The target is a sulfurtransferase with this sequence: MSLIVEGREIALDKDGFLVDLSDWNEAVAEALARREELELEDEHREVLRLLREFYAEFQLSPATRPLIKYTALKLGPEKGNSMHLNRLFKGTPAKLAAKLAGLPKPSNCL

The starting nanobody, numbered sequentially along its chain, is: QVQLVESGGGLVQPGGSLRLSCAASGFNIRNYTLTWVRQAPGKGPEWIADILGGISSIRDDSTKGRFTISRDNAKNTLYLQMTSLKPEDTALYYCTADSIAYNSPNGDYDYRGPGTQVTVSS

Predicted starting complex, target first:
Amino acid sequence: MSLIVEGREIALDKDGFLVDLSDWNEAVAEALARREELELEDEHREVLRLLREFYAEFQLSPATRPLIKYTALKLGPEKGNSMHLNRLFKGTPAKLAAKLAGLPKPSNCL
Amino acid sequence: QVQLVESGGGLVQPGGSLRLSCAASGFNIRNYTLTWVRQAPGKGPEWIADILGGISSIRDDSTKGRFTISRDNAKNTLYLQMTSLKPEDTALYYCTADSIAYNSPNGDYDYRGPGTQVTVSS
Repeated sequence: MSLIVEGREIALDKDGFLVDLSDWNEAVAEALARREELELEDEHREVLRLLREFYAEFQLSPATRPLIKYTALKLGPEKGNSMHLNRLFKGTPAKLAAKLAGLPKPSNCL
Repeated sequence: QVQLVESGGGLVQPGGSLRLSCAASGFNIRNYTLTWVRQAPGKGPEWIADILGGISSIRDDSTKGRFTISRDNAKNTLYLQMTSLKPEDTALYYCTADSIAYNSPNGDYDYRGPGTQVTVSS
């Protein structure tokens, strides 16, 4: 399947993840979020950037508990907790944040 | 076979220094959150410091400024540099590893070493 963003055709897999991770930009992230009935806010964007930094370093998408811990280390405990991240990402922060950040589906999608 | 093996403990006078090592085998530490924990006799475990990639966190009470966590991915080894040691630092020091890709089944860690004893006494 595909997504049209600013006149570009962006390929998605059957689960709605980017096929080519290099296709990602802010406009693509907003279009992906609208597909999930989510309006991207600054609090979402800072987590998406954080996750892309994580992927650049580790070459994988984190599970939920590692994501919470990484967020707490980078942004502090008031943002790095399950209540905050579940609220932002509809109760599935590891999966939805990876999707919106243009990263691969996490192993053990919890 | 997976192992974490700590070394570098021993008896040291107050004010002294020690460098603890935690050598890993059977897995690559690069993709794990690595942690130093200590446990004094009759007390519960006490988190000291952790490291994940280029980010570290250290307990900021009596250990901040005296202890430094680091790692060497090429040697697959975690370190704890301890300075200005005090009698209350006497404990068994051990390392743990927890995967960045998976949630640990019991919520604590995937692997733990047997520990190395640090005794600070005059």

Every structure and binding effect described here is a computed prediction rather than a measurement.

## Mutant 1: R30V/N31H/N103Y

We begin with R30V/N31H/N103Y, a large predicted loss. In the starting nanobody, R30 in CDR1 hydrogen-bonds to the backbone of target E57, while its neighbour N31 grazes target F58. In CDR3, N103 rests against target R65 and hydrogen-bonds to its backbone. Valine's side chain cannot replace arginine's hydrogen bond, but the mutant has no reliable bound structure, and we cannot separate the three mutations. The start remains our incumbent, the best design so far.

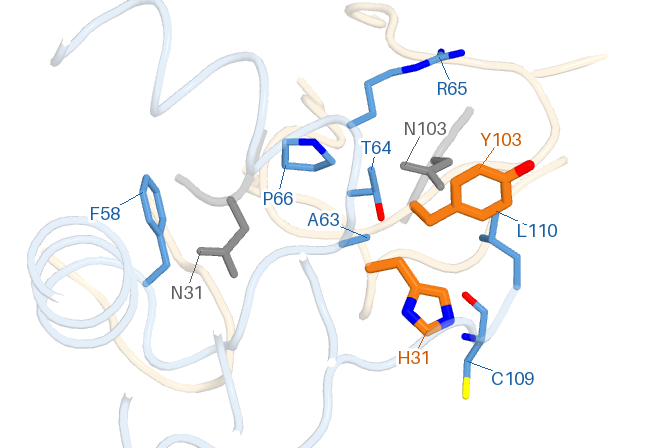
N103Y and N31H near target F58, T64, R65 and P66, with old side chains in gray, new ones in orange and target residues in blue. Only one of the repeated predictions is pictured each time, with dashes for its possible hydrogen bonds; some don't hold up in repeat predictions, and the text doesn't count them.

## Mutant 2: A101N

With A101N, computed binding goes down. The incumbent's alanine, in CDR3, sits against target L60. Asparagine's short, polar side chain may be a poor partner for that leucine, although the model cannot place this mutant with confidence. We keep the alanine.

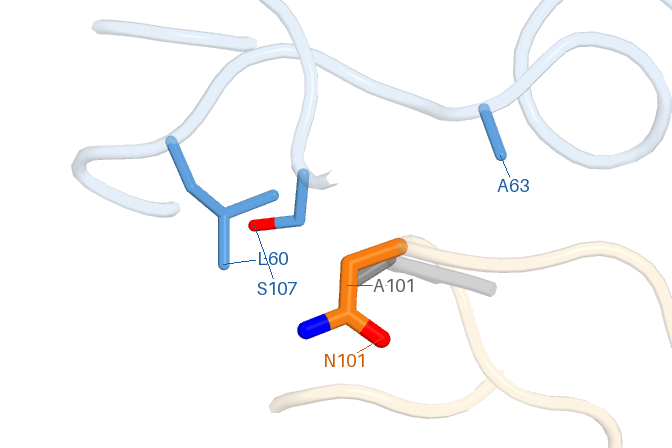
A101N beside target L60, A63 and S107.

## Mutant 3: R30F/G53E/I55M

R30F/G53E/I55M is a poorer predicted binder, so the incumbent stays. We again remove the arginine that bonds to the backbone of target E57. In CDR2, G53 lightly touches target E57 and F58, and I55 lies against target Y70, L73 and K74. A new glutamate so near target E57 could be repelled, but without a dependable pose that is only one possible cause.

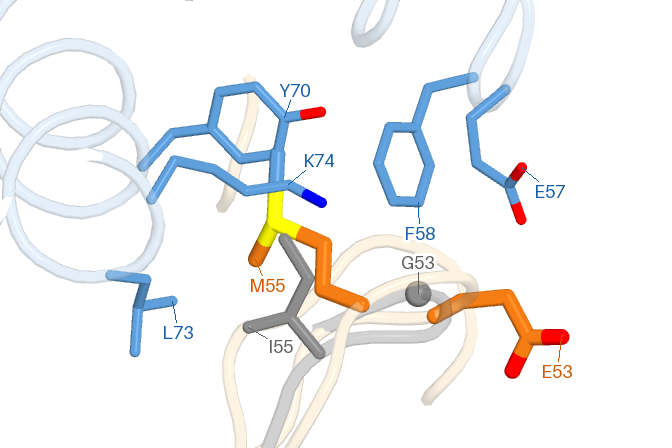
I55M and G53E with target E57, F58, Y70, L73 and K74.

## Mutant 4: G53L/A101M

Next comes G53L/A101M, which the model finds far less likely to bind. Two small binder residues grow: the glycine at the edge of target E57 and F58, and the alanine against target L60. Hydrophobic bulk helps only where there is room for it. No trustworthy complex emerges to show whether either side chain fits, and we keep neither.

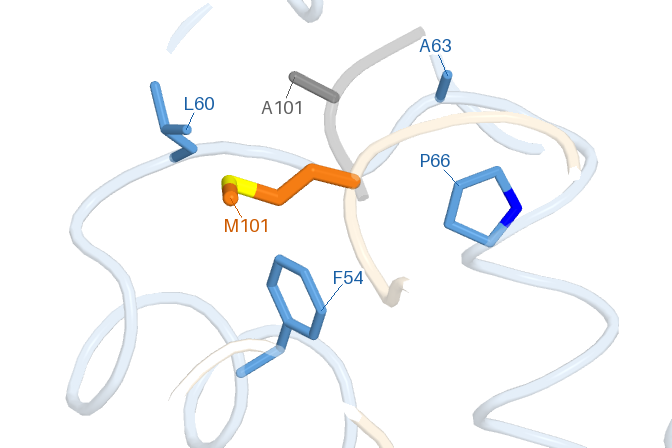
A101M among target F54, L60, A63 and P66.

## Mutant 5: A101Y

A101Y on its own gives a predicted loss. A large aromatic ring replaces the methyl group that meets target L60, and the binding pose becomes uncertain. Asparagine and tyrosine both trail alanine despite their different chemistry, which suggests that shape matters here. The incumbent is unchanged.

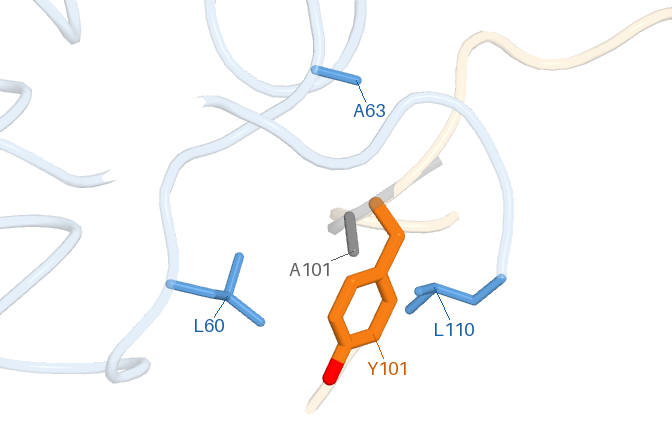
A101Y near target L60, A63 and L110.

## Mutant 6: G53H/Y102N

Computed binding falls sharply for G53H/Y102N, and we set it aside. Histidine adds a ring where the binder's glycine skims target E57 and F58. Asparagine removes one in CDR3, where Y102 leans on target N108. Crowding at the first site or lost packing at the second could be responsible, but the mutant's contacts are unresolved.

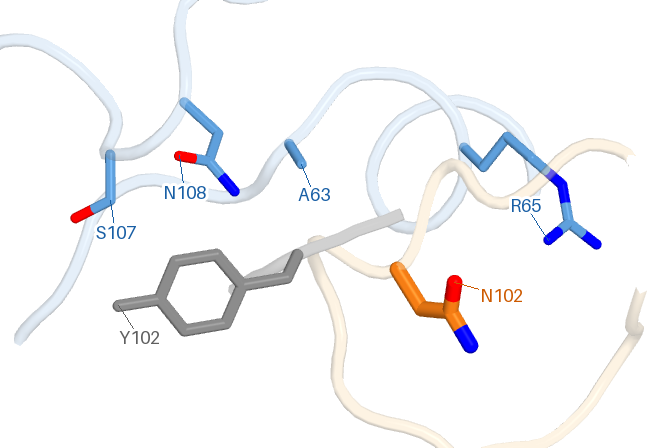
Y102N, laid onto the incumbent's pose, with target A63, R65, S107 and N108.

## Mutant 7: I100V

I100V leaves predicted binding essentially unchanged. This CDR3 isoleucine nestles against a hydrophobic patch formed by target F54, F58 and L60. Valine, one carbon smaller, reaches the same residues, and a backbone hydrogen bond appears between binder A101 and target A63. The patch seems to tolerate the trim, but with no clear advantage we stay with the incumbent.

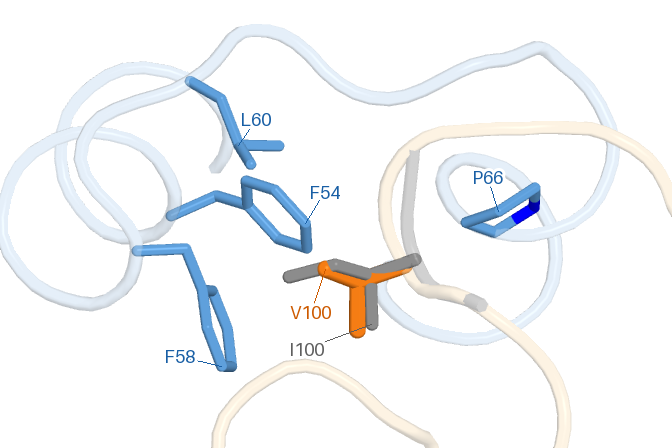
I100V with target F54, F58, L60 and P66.

## Mutant 8: L52N

L52N makes a much poorer predicted binder. The incumbent's leucine, in CDR2, fits against target F58, Y70 and L73, a largely nonpolar helical surface. Asparagine is not much smaller, but its amide needs hydrogen-bond partners to repay the cost of leaving water. The model finds no convincing pose for it. We infer that hydrophobic packing matters here, and leucine stays.

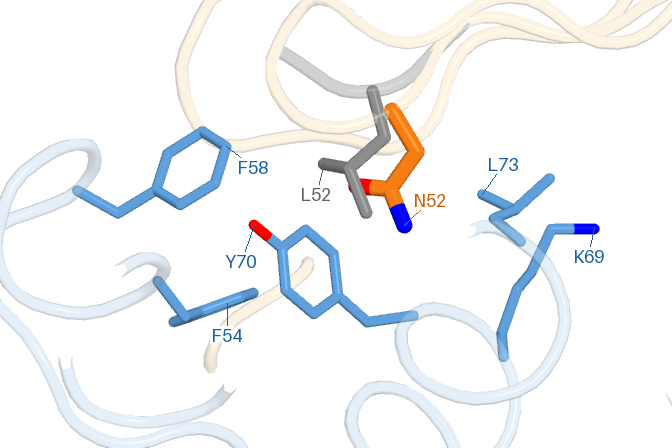
L52N, superimposed on the incumbent's pose, among target F54, F58, K69, Y70 and L73.

## Mutant 9: G53I/Y102I

G53I/Y102I brings a large predicted loss and is dropped. Branched side chains replace the glycine beside target E57 and F58 and the tyrosine against target N108, and the complex cannot be modelled reliably. Every mutant replacing binder G53 has now lost ground. Perhaps CDR2 needs glycine's small size or backbone freedom, though none of these mutants changes it alone.

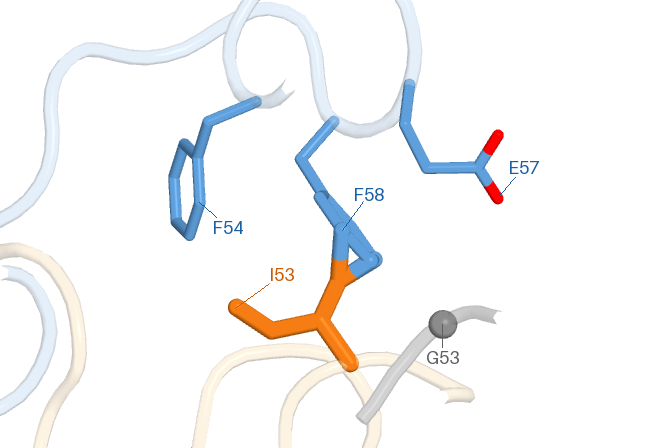
G53I next to target F54, E57 and F58.

## Mutant 10: I55L/I100L/D108G

With I55L/I100L/D108G, computed binding goes up substantially. Binder L55 keeps the contacts with target Y70, L73 and K74. Binder L100 still meets target F54 and F58, trades target L60 for P66, and forms a backbone-to-backbone hydrogen bond with target A63. CDR3 position 108 only brushes target R65, before and after.

Elsewhere, target K69 gains packing from binder L52 and a hydrogen bond from binder S57, while losing contact with binder T33. Binder N103 lets go of target R65. Leucine's different branching may let the loops settle better, but no single mutation can take the credit. All three carry forward in the new incumbent.

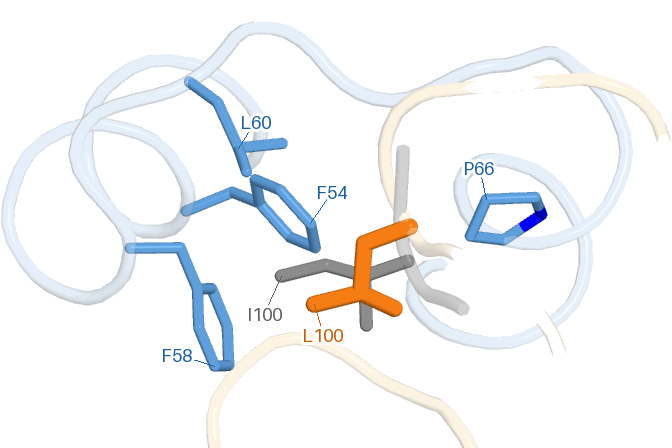
I100L with target F54, F58, L60 and P66.

## Mutant 11: S57R

By the model, adding S57R makes the nanobody less likely to bind. The CDR2 serine hydrogen-bonds to target K69, whereas arginine puts a positive charge beside that positive lysine. Arginine does reach target L73, and some contacts return elsewhere, but binder D98 loses its salt bridge to target R65 and binder Y102 leaves target N108. Repulsion plausibly contributes, and we retain serine.

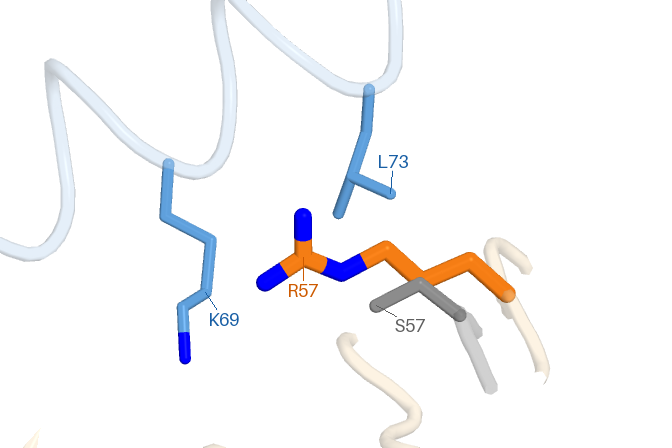
S57R beside target K69 and L73.

## Mutant 12: D50E/L52D

For D50E/L52D, the predicted loss is large. In the incumbent's CDR2, D50 forms a salt bridge with target K69, and L52 contacts target F58, K69 and Y70. Glutamate keeps the charge at 50 but lengthens the side chain, while aspartate brings a charge to a mostly nonpolar site. No credible pose results. L52N makes us suspect the missing leucine, without clearing D50E, and neither mutation is kept.

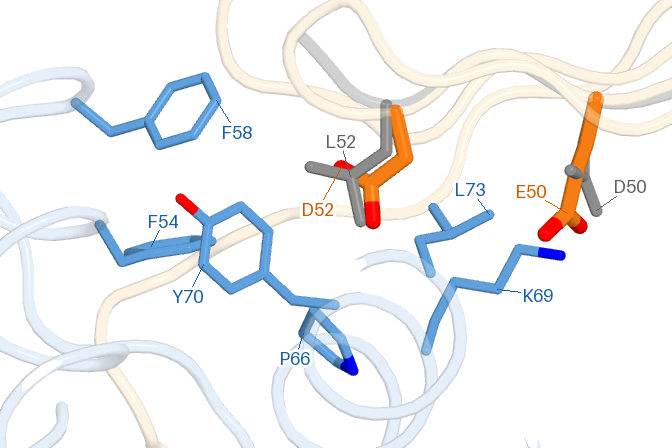
L52D and D50E, laid onto the incumbent's pose, near target F58, P66, K69, Y70 and L73.

## Mutant 13: L55Y

L55Y sends computed binding steeply down. Yet tyrosine keeps leucine's contacts with target Y70, L73 and K74, and adds a hydrogen bond to that lysine. Binder L52 also reaches target L73, and binder N103 bonds to the backbone of target R65. These contacts do not explain the result, a reminder that extra interactions need not improve a design. Leucine remains.

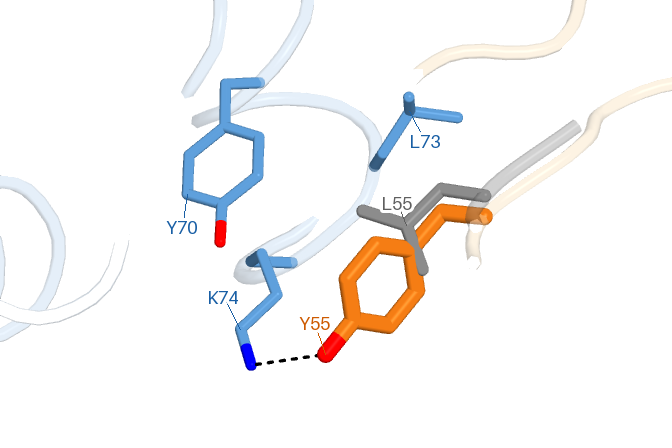
L55Y against target Y70, L73 and K74.

## Mutant 14: D98E

D98E yields a predicted gain. The CDR3 aspartate already forms a salt bridge with target R65, and glutamate preserves it while also lying against the arginine. The extra methylene probably supplies the reach to combine charge pairing with packing. E98 joins the incumbent.

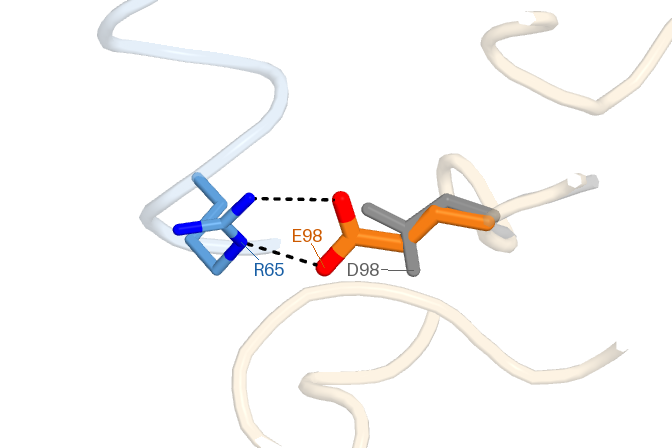
D98E with target R65.

## Mutant 15: S99I/N103F

S99I/N103F, both in CDR3, is a far poorer predicted binder. Position 99 makes only glancing contact with target P66 either way. The incumbent's N103 now hydrogen-bonds to the backbone of target T64, while phenylalanine has no side-chain donor and scarcely reaches target A63. Binder Y102 also loses its packing against target S107. The missing hydrogen bond may matter, though isoleucine could also disturb the loop. We discard both mutations.

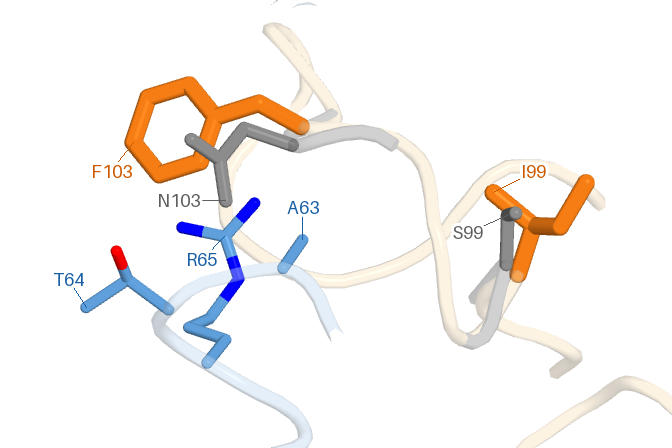
N103F and S99I near target A63, T64 and R65.

## Mutant 16: N31L/L52Y

The model rates N31L/L52Y much less likely to bind, so the incumbent holds. Binder N31 has little contact with target F58 to lose, whereas binder L52 sits against target F58, K69 and Y70. Tyrosine may be too bulky or too polar there, which would fit a site suited to a medium-sized hydrophobic residue. With the pose uncertain, however, N31L could share the blame.

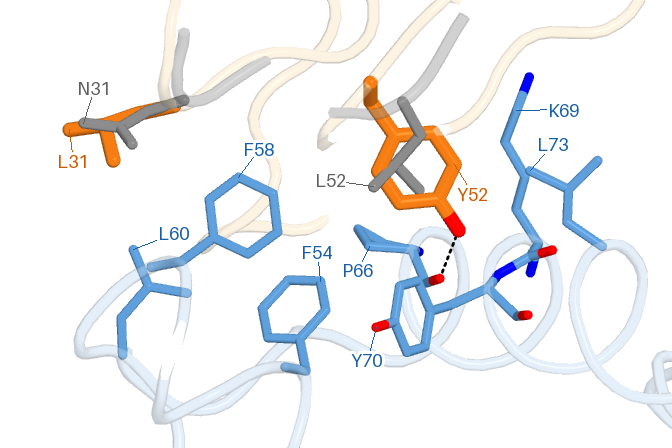
L52Y and N31L among target F54, F58, L60, K69 and Y70.

## Mutant 17: N31M/A101Q

N31M/A101Q is a better predicted binder. Where asparagine only grazes target F58, binder M31 settles against both F58 and L60. Binder Q101 keeps alanine's contact with target L60 and extends to target S107, touching it and forming a hydrogen bond.

Why might glutamine suit a position where asparagine and tyrosine do not? It is longer than one and more flexible than the other, so it may pass along the leucine and deliver its amide to the serine. But the surrounding design has changed, and neither mutation is tested alone. Both enter the incumbent.

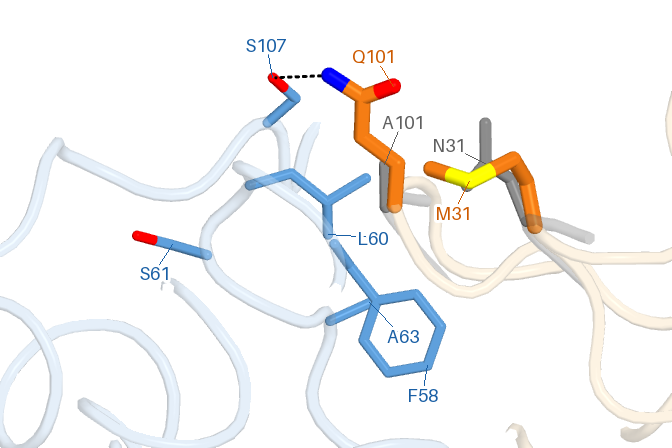
A101Q and N31M with target F58, L60, S61, A63 and S107.

## Mutant 18: S99T

S99T lowers computed binding. Like serine, threonine hardly touches target P66, and the differences appear elsewhere. Binder M31 leaves target L60, and the hydrogen bonds from binder S57 to target K69 and from binder Q101 to target S107 disappear, although binder N103 gains one to the backbone of target R65. The added methyl may shift CDR3 and alter how the nanobody sits. We keep serine.

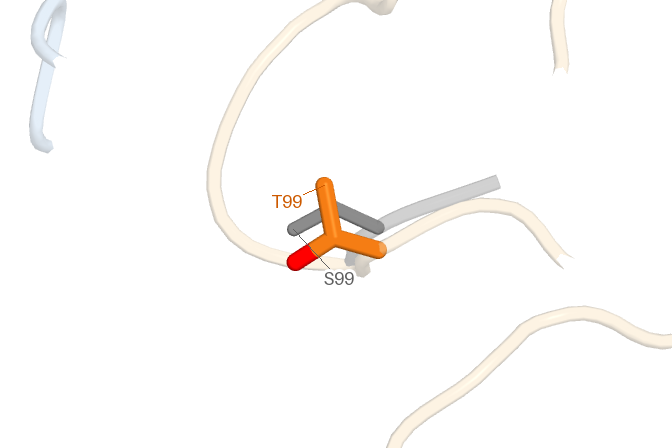
S99T in the binder, with no target residue close enough to be drawn.

## What this target wants from a binder

The best design overall is mutant 17, which carries N31M/I55L/D98E/I100L/A101Q/D108G. It is a far better predicted binder than the start, and its interface is modelled with confidence.

Its sequence is: QVQLVESGGGLVQPGGSLRLSCAASGFNIRMYTLTWVRQAPGKGPEWIADILGGLSSIRDDSTKGRFTISRDNAKNTLYLQMTSLKPEDTALYYCTAESLQYNSPNGGYDYRGPGTQVTVSS

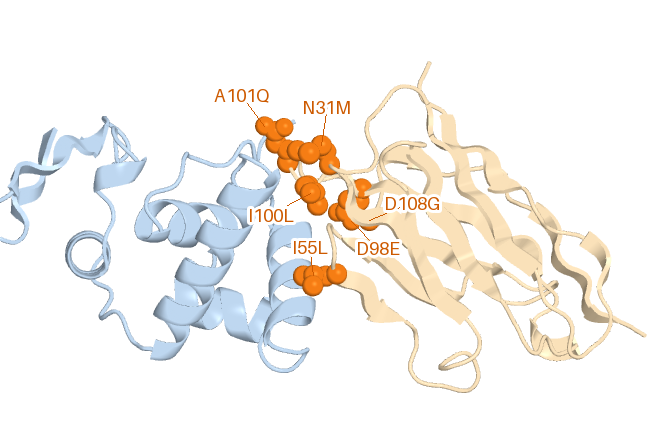
The whole final complex, with the target in pale blue, the binder in pale orange and the side chains that differ from the start as orange spheres.

The predictions favor aliphatic side chains across the target's hydrophobic surface. Binder L100 meets target F54, F58 and P66, with its backbone bonded to target A63, and binder M31 covers target F58 and L60. In CDR2, L52 and L55 share target Y70 and between them reach target F58, K69, L73 and K74.

Around that core, the model favors acidic residues facing positive charges: binder D50 at target K69, supported by the small, neutral binder S57, and binder E98 at target R65, where the longer acid does better. Toward the target's C-terminal loop, the flexible amide side chain of binder Q101 and the aromatic binder Y102 both meet target S107.

Finally, the predictions argue against a polar replacement for binder L52, tyrosine at 55, arginine at 57, threonine at 99, and asparagine or tyrosine at 101. They also favor leaving binder G53, Y102 and N103 alone, though that evidence comes only from combined mutations.